# An antibody Fv against a TetR/AcrR family regulator

The surface covered by the binder was mostly helical, a stretch of hydrophobic side chains bordered by charged ones. It belonged to a TetR/AcrR family transcriptional regulator C-terminal domain-containing protein from Rhizobium leguminosarum. Nothing was tested at the bench: all structures and effects on binding were computed.

Target sequence: MDPLETLVHVAPILLSMLLGDKAISLNRAAAADESGELGATIAAAGRDSVFPLIEKMIGRGLETAALAAPPAGVAAEWFLSLLIGDLQIRRVNRTLPEPSDENIRARAAAAMSAFGKLCGA

Starting design: VH: QVQLQESGPGLVKPSETLSLTCTVSGGSGGFVLWSWIRQPPGKGLEWIGYIFPIGLSKYNPSLKSRVTISVDTAKNQFSLNLNSVTAADTAVYYCARSAVEDDDDSLSLLGMDVWGQGTPVTVSS VL: DIVMTQSPLSLPVTPGEPASMSCRSSQSLSDEGAPASLDWYLQKPGQSPQLLIYLASNRFSGVSDRFSGSGSGTNFTLKISRVEAEDVGVYYCMQSFQKPYTFGPGTKVDIK

In silico complex, binder last:
């Protein structure tokens, strides 16, 4: 399967995890922690564990598709920014309830479409 | 090559807690989901839930109030606890993996591509 | 919950002949432009399930090219081009489009 098609399938799973009650509770606790230690721990456990895979999928996908591209790390940051947007902040601030699976898939699809346009697809 | 093996007691009394462990061997890193599925005697398959290795889980709503899935990365294990069991929880319990696999030319998120052998559990007085 | 149905529930086959079975979901398993989140599994007698097809039409590594999956929306088909004795078992479809993930009731394939 094409790495970008794999990303289409992975993106909603990832977003569902990031917007779930446990992940949001951790982010609320980290935001209240003035020492910054909990925030650093959450970043290490979340971003550092997932980002390398996203970067690898994107790097290989851009090569295979012959798309115009920044370095894979920059492209991965673009993708995650499009996928997540302000949704975690809205969840933390209780202005967004936990999204349905349908809403998650719609958001992930929009992010993939916008990402493709950014990379010259 | 990844292999999964379920372990735990085969007989559990009603109202007690069912506890099972899945031991992972030959595994590699990456994006994986560890799942529990069950199959009552002579019946079909029921998804119980999954867990990401960083401890974030999702459960079948029908079981959510009674189920906990957890992971012990130091032991390469993940586990199932199902509280307050009844005869309806009698089944063969399977653990399974879904992963994004890196082969030479592609990355893919597969369905449940590796399954354990299954462990029968009977709930009886 | 997405209800999955399969037909036929029992499928007697003759070795060497083709076989076909269907899976139907109570709602679409894909958004426009995305692959359908539908897998096929085979459970041979006395064994755990094994993956055959993922995302409706992708054959899992090592699965014989006699197996093919097709379909979209709410209707899906698994075909075996030439049945062999080792194909006996129960074939399940499963959706992973929304939680809870749900299986169909199975199509039991037996030698006639």
């Amino acid at each position: 399967m094409d790495p970008l098609e794999t990303l289409v399938h992975v993106a909603p799973i990832l977003l569902s995890m990031l917007l779930g009650d446990k992940a949001i509770s951790l982010n609320r606790a980290a935001a209240a922690d003035e020492s910054g230690e909990l925030g650093a721990t959450i970043a290490a456990a979340g971003r550092d564990s997932v980002f390398p895979l996203i970067e690898k999928m994107i790097g290989r996908g851009l090569e295979t598709a012959a798309l115009a591209a920044p370095p894979a790390g920059v492209a991965a940051e673009w993708f995650l920014s499009l996928l997540i947007g302000d949704l975690q902040i809205r969840r933390v601030n209780r202005t967004l309830p936990e999204p349905s699976d349908e809403n998650i898939r719609a958001r992930a699809a929009a992010a993939m479409s916008a990402f493709g346009k950014l990379c010259g697809a | 090559q990844v292999q999964l093996q379920e372990s735990g007691p085969g007989l559990v009394k009603p109202s007690e807690t069912l506890s099972l462990t899945c031991t992972v061997s030959g595994g590699s890193g990456g994006f994986v989901l560890w799942s529990w599925i069950r199959q009552p005697p002579g019946k079909g398959l029921e998804w119980i839930g999954y867990i990401f290795p960083i401890g974030l889980s999702k459960y079948n709503p029908s079981l959510k109030s009674r189920v906990t899935i957890s992971v012990d990365t130091a032991k390469n294990q993940f586990s199932l606890n199902l509280n307050s069991v009844t005869a309806a929880d009698t089944a063969v319990y399977y653990c399974a993996r879904s992963a994004v696999e890196d082969d030479d030319d592609s990355l893919s998120l597969l369905g449940m591509d590796v399954w354990g052998q299954g462990t029968p559990v009977t709930v009886s007085s | 919950d997405i209800v999955m149905t399969q037909s036929p529930l029992s499928l007697p086959v003759t070795p060497g002949e083709p076989a076909s079975m269907s899976c139907r979901s109570s709602q679409s398993l894909s958004d426009e432009g995305a692959p359908a989140s539908l897998d096929w599994y085979l459970q041979k007698p006395g064994q755990s399930p094994q993956l055959l097809i993922y995302l409706a039409s992708n054959r899992f590594s090592g699965v014989s090219d006699r197996f093919s999956g097709s379909g979209s929306g709410t209707n899906f088909t698994l075909k075996i081009s030439r049945v062999e004795a080792e194909d006996v078992g129960v074939y399940y479809c499963m959706q992973s489009f929304q939680k809870p993930y749900t299986f169909g009731p199975g199509t039991k394939v037996d030698i006639k």

Numbering runs sequentially along each chain rather than following an antibody scheme. Binder residues are marked VH or VL, and unmarked residues belong to the target. Each variant was built on, and compared with, the best design so far, called the working design.

## 1. VH Phe31Ile and Phe52Leu

Two aromatic residues became aliphatic. VH Phe31 (CDR-H1) had rested on Val10, Ile13 and Leu53, and VH Phe52 (CDR-H2) on Ile13 and Met17. Predicted binding was weaker, and no reliable pose emerged. Smaller side chains may have covered this hydrophobic patch less fully, though neither substitution could be blamed individually.

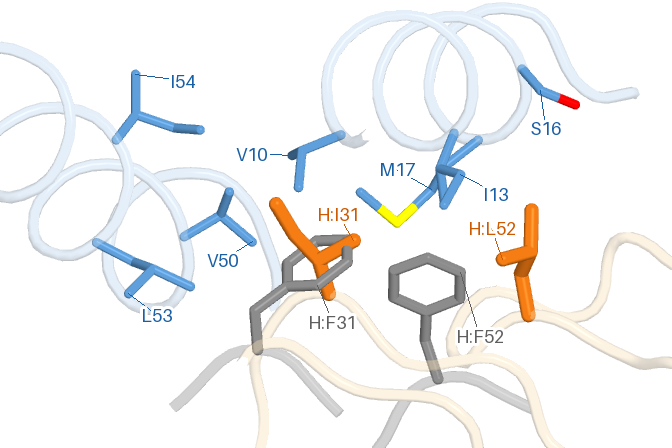
VH Phe31Ile and Phe52Leu near Val10, Ile13, Met17 and Leu53, with old side chains gray, new ones orange and target residues blue. Here and below, any dashes link polar atoms that lie close in one sampled model; some don't hold up in repeat predictions, and the text doesn't count them.

## 2. VH Ser108Ile

Isoleucine replaced VH Ser108, a CDR-H3 residue that only grazed Met1 and Thr6. The result was a predicted loss, with the complex left uncertain. A branched hydrophobic group may have been too bulky here.

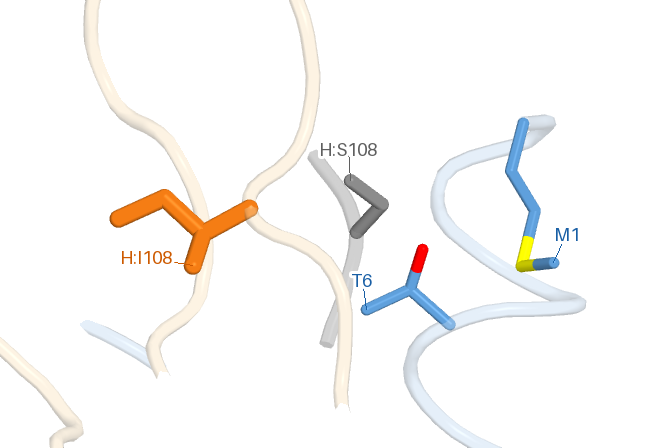
VH Ser108Ile laid onto the earlier design's pose, beside Met1 and Thr6.

## 3. VH Asp104Phe

VH Asp104, also in CDR-H3, had brushed Arg60 before becoming phenylalanine. This variant was expected to be a weaker binder and could not be placed with confidence. So faint an original contact explained little, although a negative charge near Arg60 may have been useful.

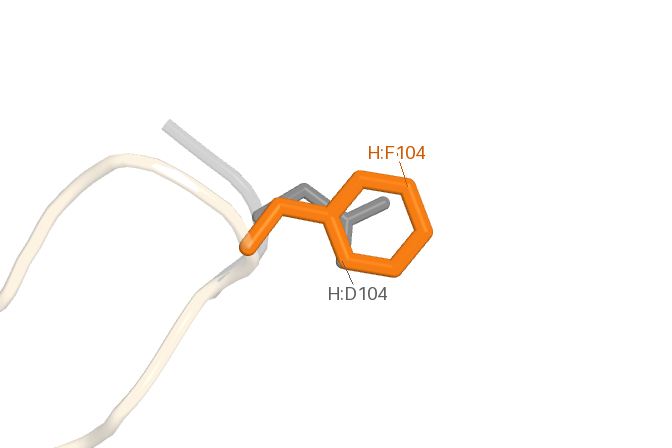
VH Asp104Phe, with no target residue close enough to be drawn.

## 4. VH Ser108Arg

Arginine was substituted for VH Ser108, at its glancing contact with Met1 and Thr6. Predicted binding weakened, and the pose was unresolved. As isoleucine had also fared poorly, limited room seemed a likelier cause than charge alone.

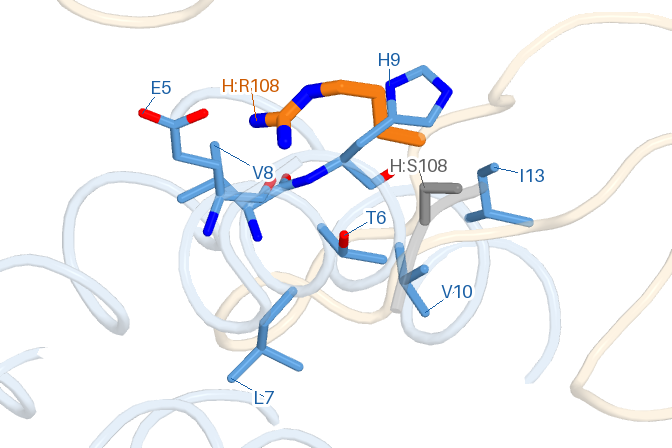
VH Ser108Arg laid onto the earlier design's pose, near Glu5, Thr6, His9 and Val10.

## 5. VL Lys99Arg

VL Lys99 (CDR-L3), which held Asp101 through a salt bridge and a backbone hydrogen bond, became arginine. Although the charge was preserved, there was a predicted loss and no dependable model of the complex. The broad guanidinium group perhaps fitted less well than lysine's compact amine.

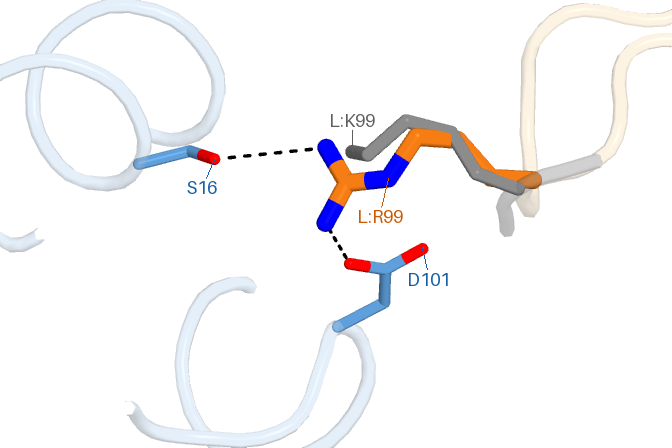
VL Lys99Arg beside Ser16 and Asp101.

## 6. VH Leu107Ile

VH Leu107 (CDR-H3) was exchanged for its isomer. It had packed against Lys56 and Met57 and made a backbone hydrogen bond to Thr6. Predicted binding was stronger, and the variant became the working design. Isoleucine kept these contacts and also reached Arg60, suggesting that its branching suited the aliphatic stems of these long side chains.

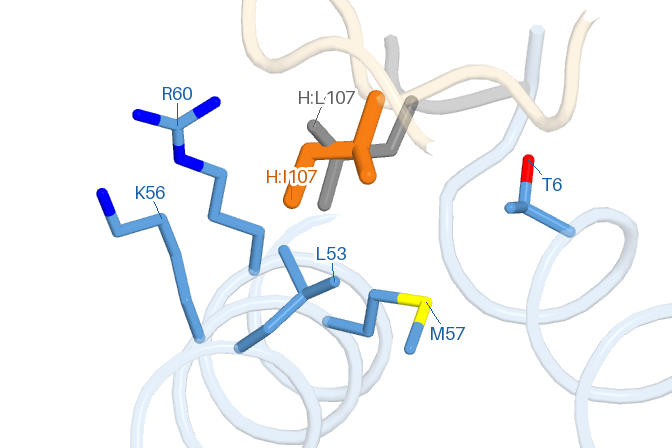
VH Leu107Ile among Thr6, Lys56, Met57 and Arg60.

## 7. VH Ile107Val

Valine shortened VH Ile107, which was hydrogen-bonded to Thr6 and lay against Lys56, Met57 and Arg60. A large predicted loss followed, with no trustworthy pose. Valine retains the branching but has one carbon fewer than isoleucine or leucine, so reach probably mattered.

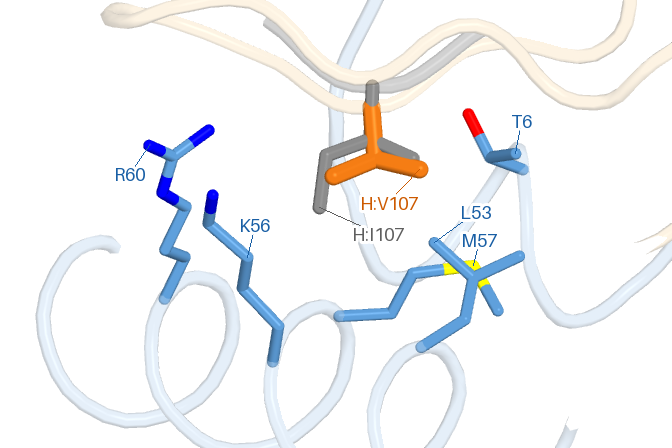
VH Ile107Val facing Thr6, Lys56, Met57 and Arg60.

## 8. VL Gly33Asp and Ser96Trp

Neither VL Gly33 (CDR-L1) nor VL Ser96 (CDR-L3) had touched the target consistently. Together, the substitutions gave a predicted gain, and both were carried forward. VL Trp96 packed against His9, while VL Asp33 found no lasting partner. Elsewhere, VH Lys58 met Ser16, and VL Asp31 regained its starting salt bridge with Arg105. The indole may have added useful surface, but the gain belonged to the pair.

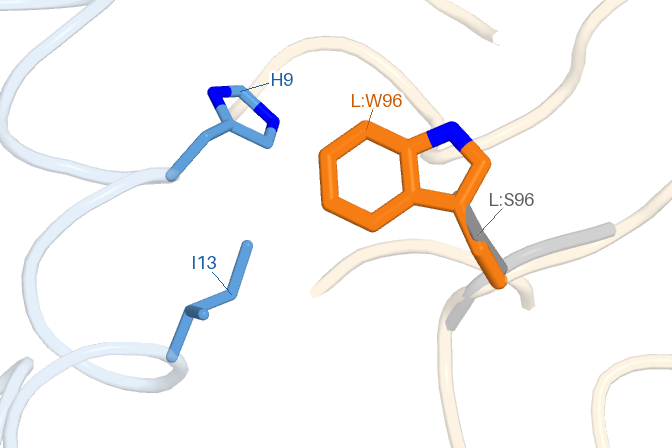
VL Ser96Trp beside His9 and Ile13.

## 9. VH Ser108Asp

VH Ser108, by now hydrogen-bonded to the backbone of Met1, became aspartate. Predicted binding was essentially unchanged, and serine was retained. Aspartate preserved the hydrogen bond. Set against isoleucine and arginine, this suggested a position suited to short, polar side chains.

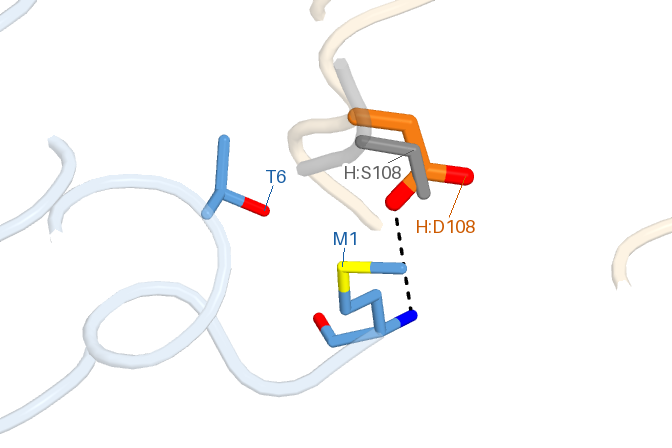
VH Ser108Asp next to Met1 and Thr6.

## 10. VH Phe31Met and VL Phe97Trp

VH Phe31 had covered Val10, Ile13 and Leu53, while VL Phe97 (CDR-L3) lay against Arg105 and bonded to it through its backbone. The double variant was expected to be a much weaker binder, and its placement was uncertain. Flexible methionine may have packed less well than a ring, or tryptophan may have crowded Arg105; the effects were not separated.

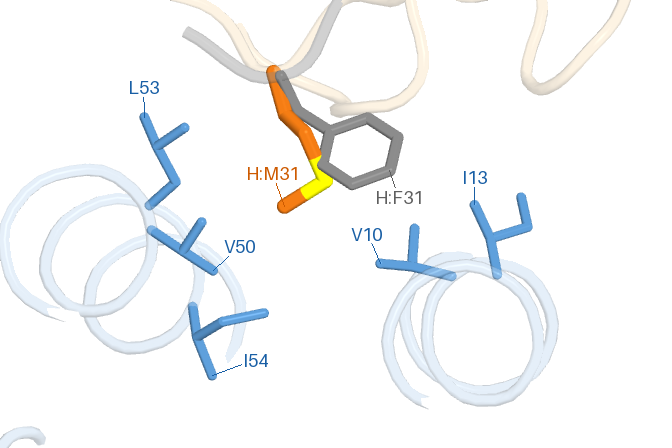
VH Phe31Met near Val10, Ile13 and Leu53.

## 11. VH Asp102Phe

Phenylalanine replaced VH Asp102, the CDR-H3 residue salt-bridged to Lys56 and Arg60. Predicted binding was far weaker, and no convincing pose was found. An uncharged ring cannot form salt bridges, which probably accounted for the loss.

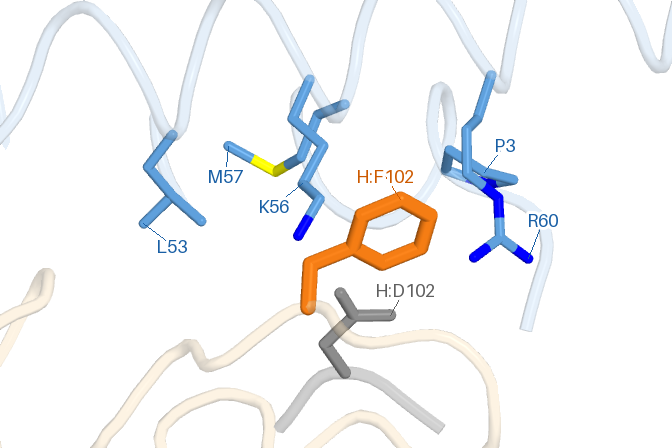
VH Asp102Phe near Leu53, Lys56 and Arg60.

## 12. VH Ile107Leu

VH Ile107 was returned to leucine. In the working design it touched Pro3, Lys56, Met57 and Arg60 and kept its backbone bond to Thr6. Predicted binding hardly differed, so isoleucine stayed. Leucine gave up Pro3 and Arg60 but held the rest. Isoleucine's earlier advantage therefore seemed uncertain or dependent on context.

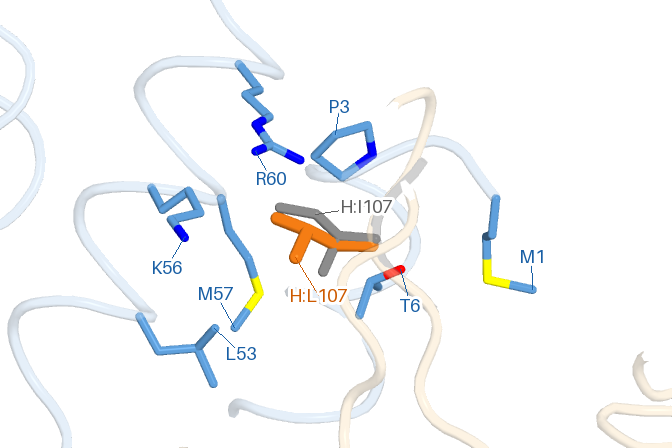
VH Ile107Leu among Pro3, Thr6, Lys56, Met57 and Arg60.

## 13. VH Ser108Asp and VL Trp96Ser

Aspartate replaced VH Ser108, the partner of the Met1 backbone, while VL Trp96, which rested on His9, reverted to serine. There was no clear predicted gain or loss, and the working design stood. VH Asp108 merely skimmed Met1 and Thr6, VL Ser96 made no regular contact, and VH Ile54 left Gly46. Since the aspartate alone had been neutral, the tryptophan appeared dispensable in this setting.

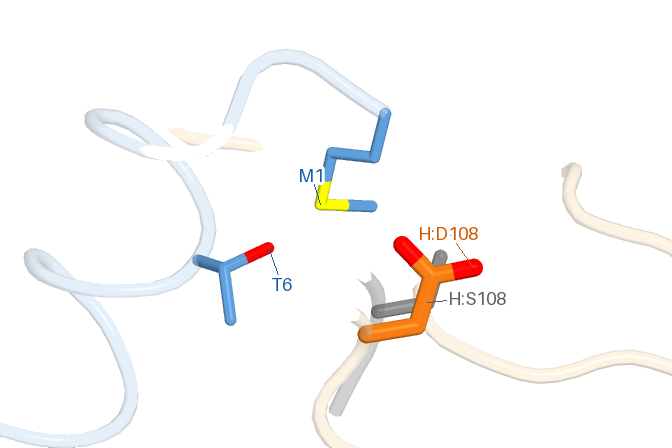
VH Ser108Asp beside Met1 and Thr6.

## 14. VH Pro53Ile

VH Pro53 (CDR-H2), which had no persistent contact with the target, became isoleucine. This brought a large predicted gain and was adopted into the working design. VH Ile53 packed against Gly46, although VL Gln98 lost touch with Asp101. Glycine leaves a shallow hollow on a helix, which isoleucine plausibly filled. Removing proline may also have let the loop settle differently.

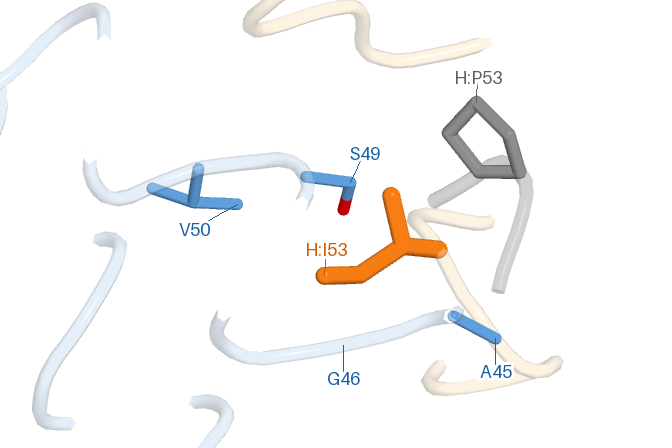
VH Pro53Ile facing Ala45, Gly46, Ser49 and Val50.

## 15. VL Tyr54Arg and Leu55Trp

The framework residue VL Tyr54 had made no consistent contact, whereas VL Leu55 (CDR-L2) lay on Met1 and His9. With both replaced, predicted binding was weaker. VL Trp55 kept the same partners, and VL Arg54 found none. VH Phe52 gained Val50 and VL Gln98 regained Asp101, but VH Leu109 left Val10, and His9 lost both its packing with VL Trp96 and its hydrogen bond to the VL Pro35 backbone. Either substitution could have disturbed the fit around His9.

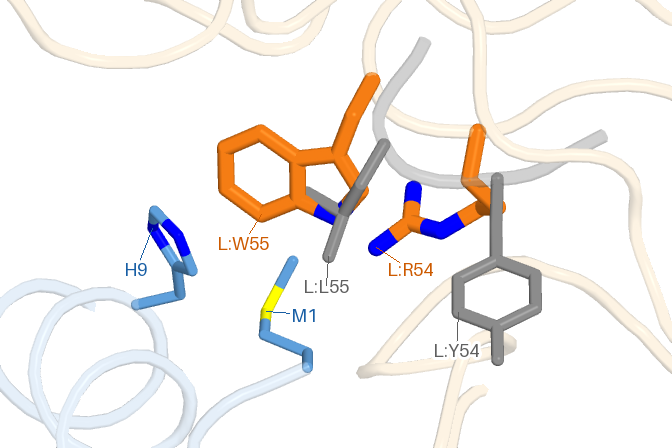
VL Leu55Trp and Tyr54Arg, shown with Met1 and His9.

## 16. VH Asp102Gln

Glutamine, polar but neutral, replaced VH Asp102 at its salt bridges with Lys56 and Arg60. The predicted loss was large. VH Gln102 packed on Leu53 instead, VH Ile107 lost Arg60, and VH Phe31 picked up Leu14. Together with the phenylalanine variant, this pointed to a need for negative charge rather than polarity alone.

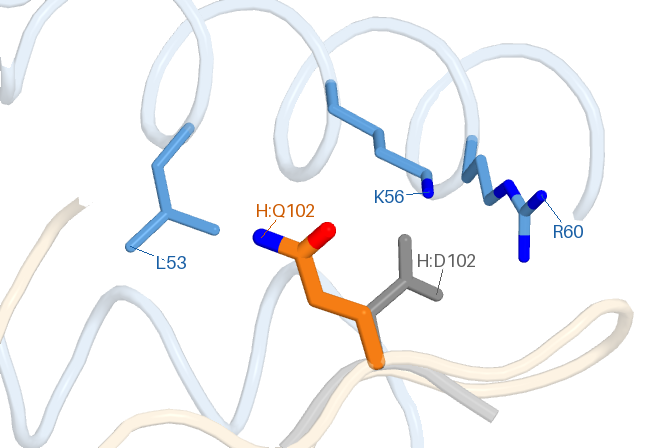
VH Asp102Gln near Leu53, Lys56 and Arg60.

## The resulting design and the target's preferences

The best design was variant 14, carrying VH Pro53Ile and Leu107Ile with VL Gly33Asp and Ser96Trp. It was expected to be a much stronger binder than the starting design, and its interface was modelled with confidence.

Final design: VH: QVQLQESGPGLVKPSETLSLTCTVSGGSGGFVLWSWIRQPPGKGLEWIGYIFIIGLSKYNPSLKSRVTISVDTAKNQFSLNLNSVTAADTAVYYCARSAVEDDDDSISLLGMDVWGQGTPVTVSS VL: DIVMTQSPLSLPVTPGEPASMSCRSSQSLSDEDAPASLDWYLQKPGQSPQLLIYLASNRFSGVSDRFSGSGSGTNFTLKISRVEAEDVGVYYCMQWFQKPYTFGPGTKVDIK

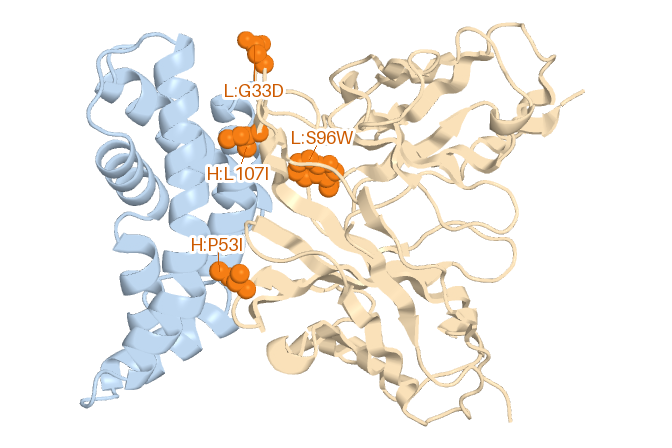
The whole final complex, with the target pale blue, the binder pale orange and side chains that differ from the start as orange spheres.

The predictions favored a hydrophobic center, with VH Phe31 and Phe52 over Val10, Ile13 and Met17, extended by VH Ile53 against Gly46. The aromatic residues were only changed in paired substitutions, so their individual importance remained open. Against Lys56 and Met57, VH position 107 needed the reach of isoleucine or leucine. At the charged border, the models favored aspartate at VH 102 for Lys56 and Arg60, and lysine at VL 99 for Asp101. VL Asp31 and Phe97 engaged Arg105, and VL Pro35, Leu55 and Trp96 surrounded His9, though the tryptophan appeared optional. VH position 108 suited serine or aspartate.

The changes to avoid, on these predictions, were neutralizing VH Asp102, shortening VH Ile107 to valine, placing bulky side chains at VH 104 or 108, exchanging VL Lys99 for arginine, and introducing VL Arg54 and Trp55 together.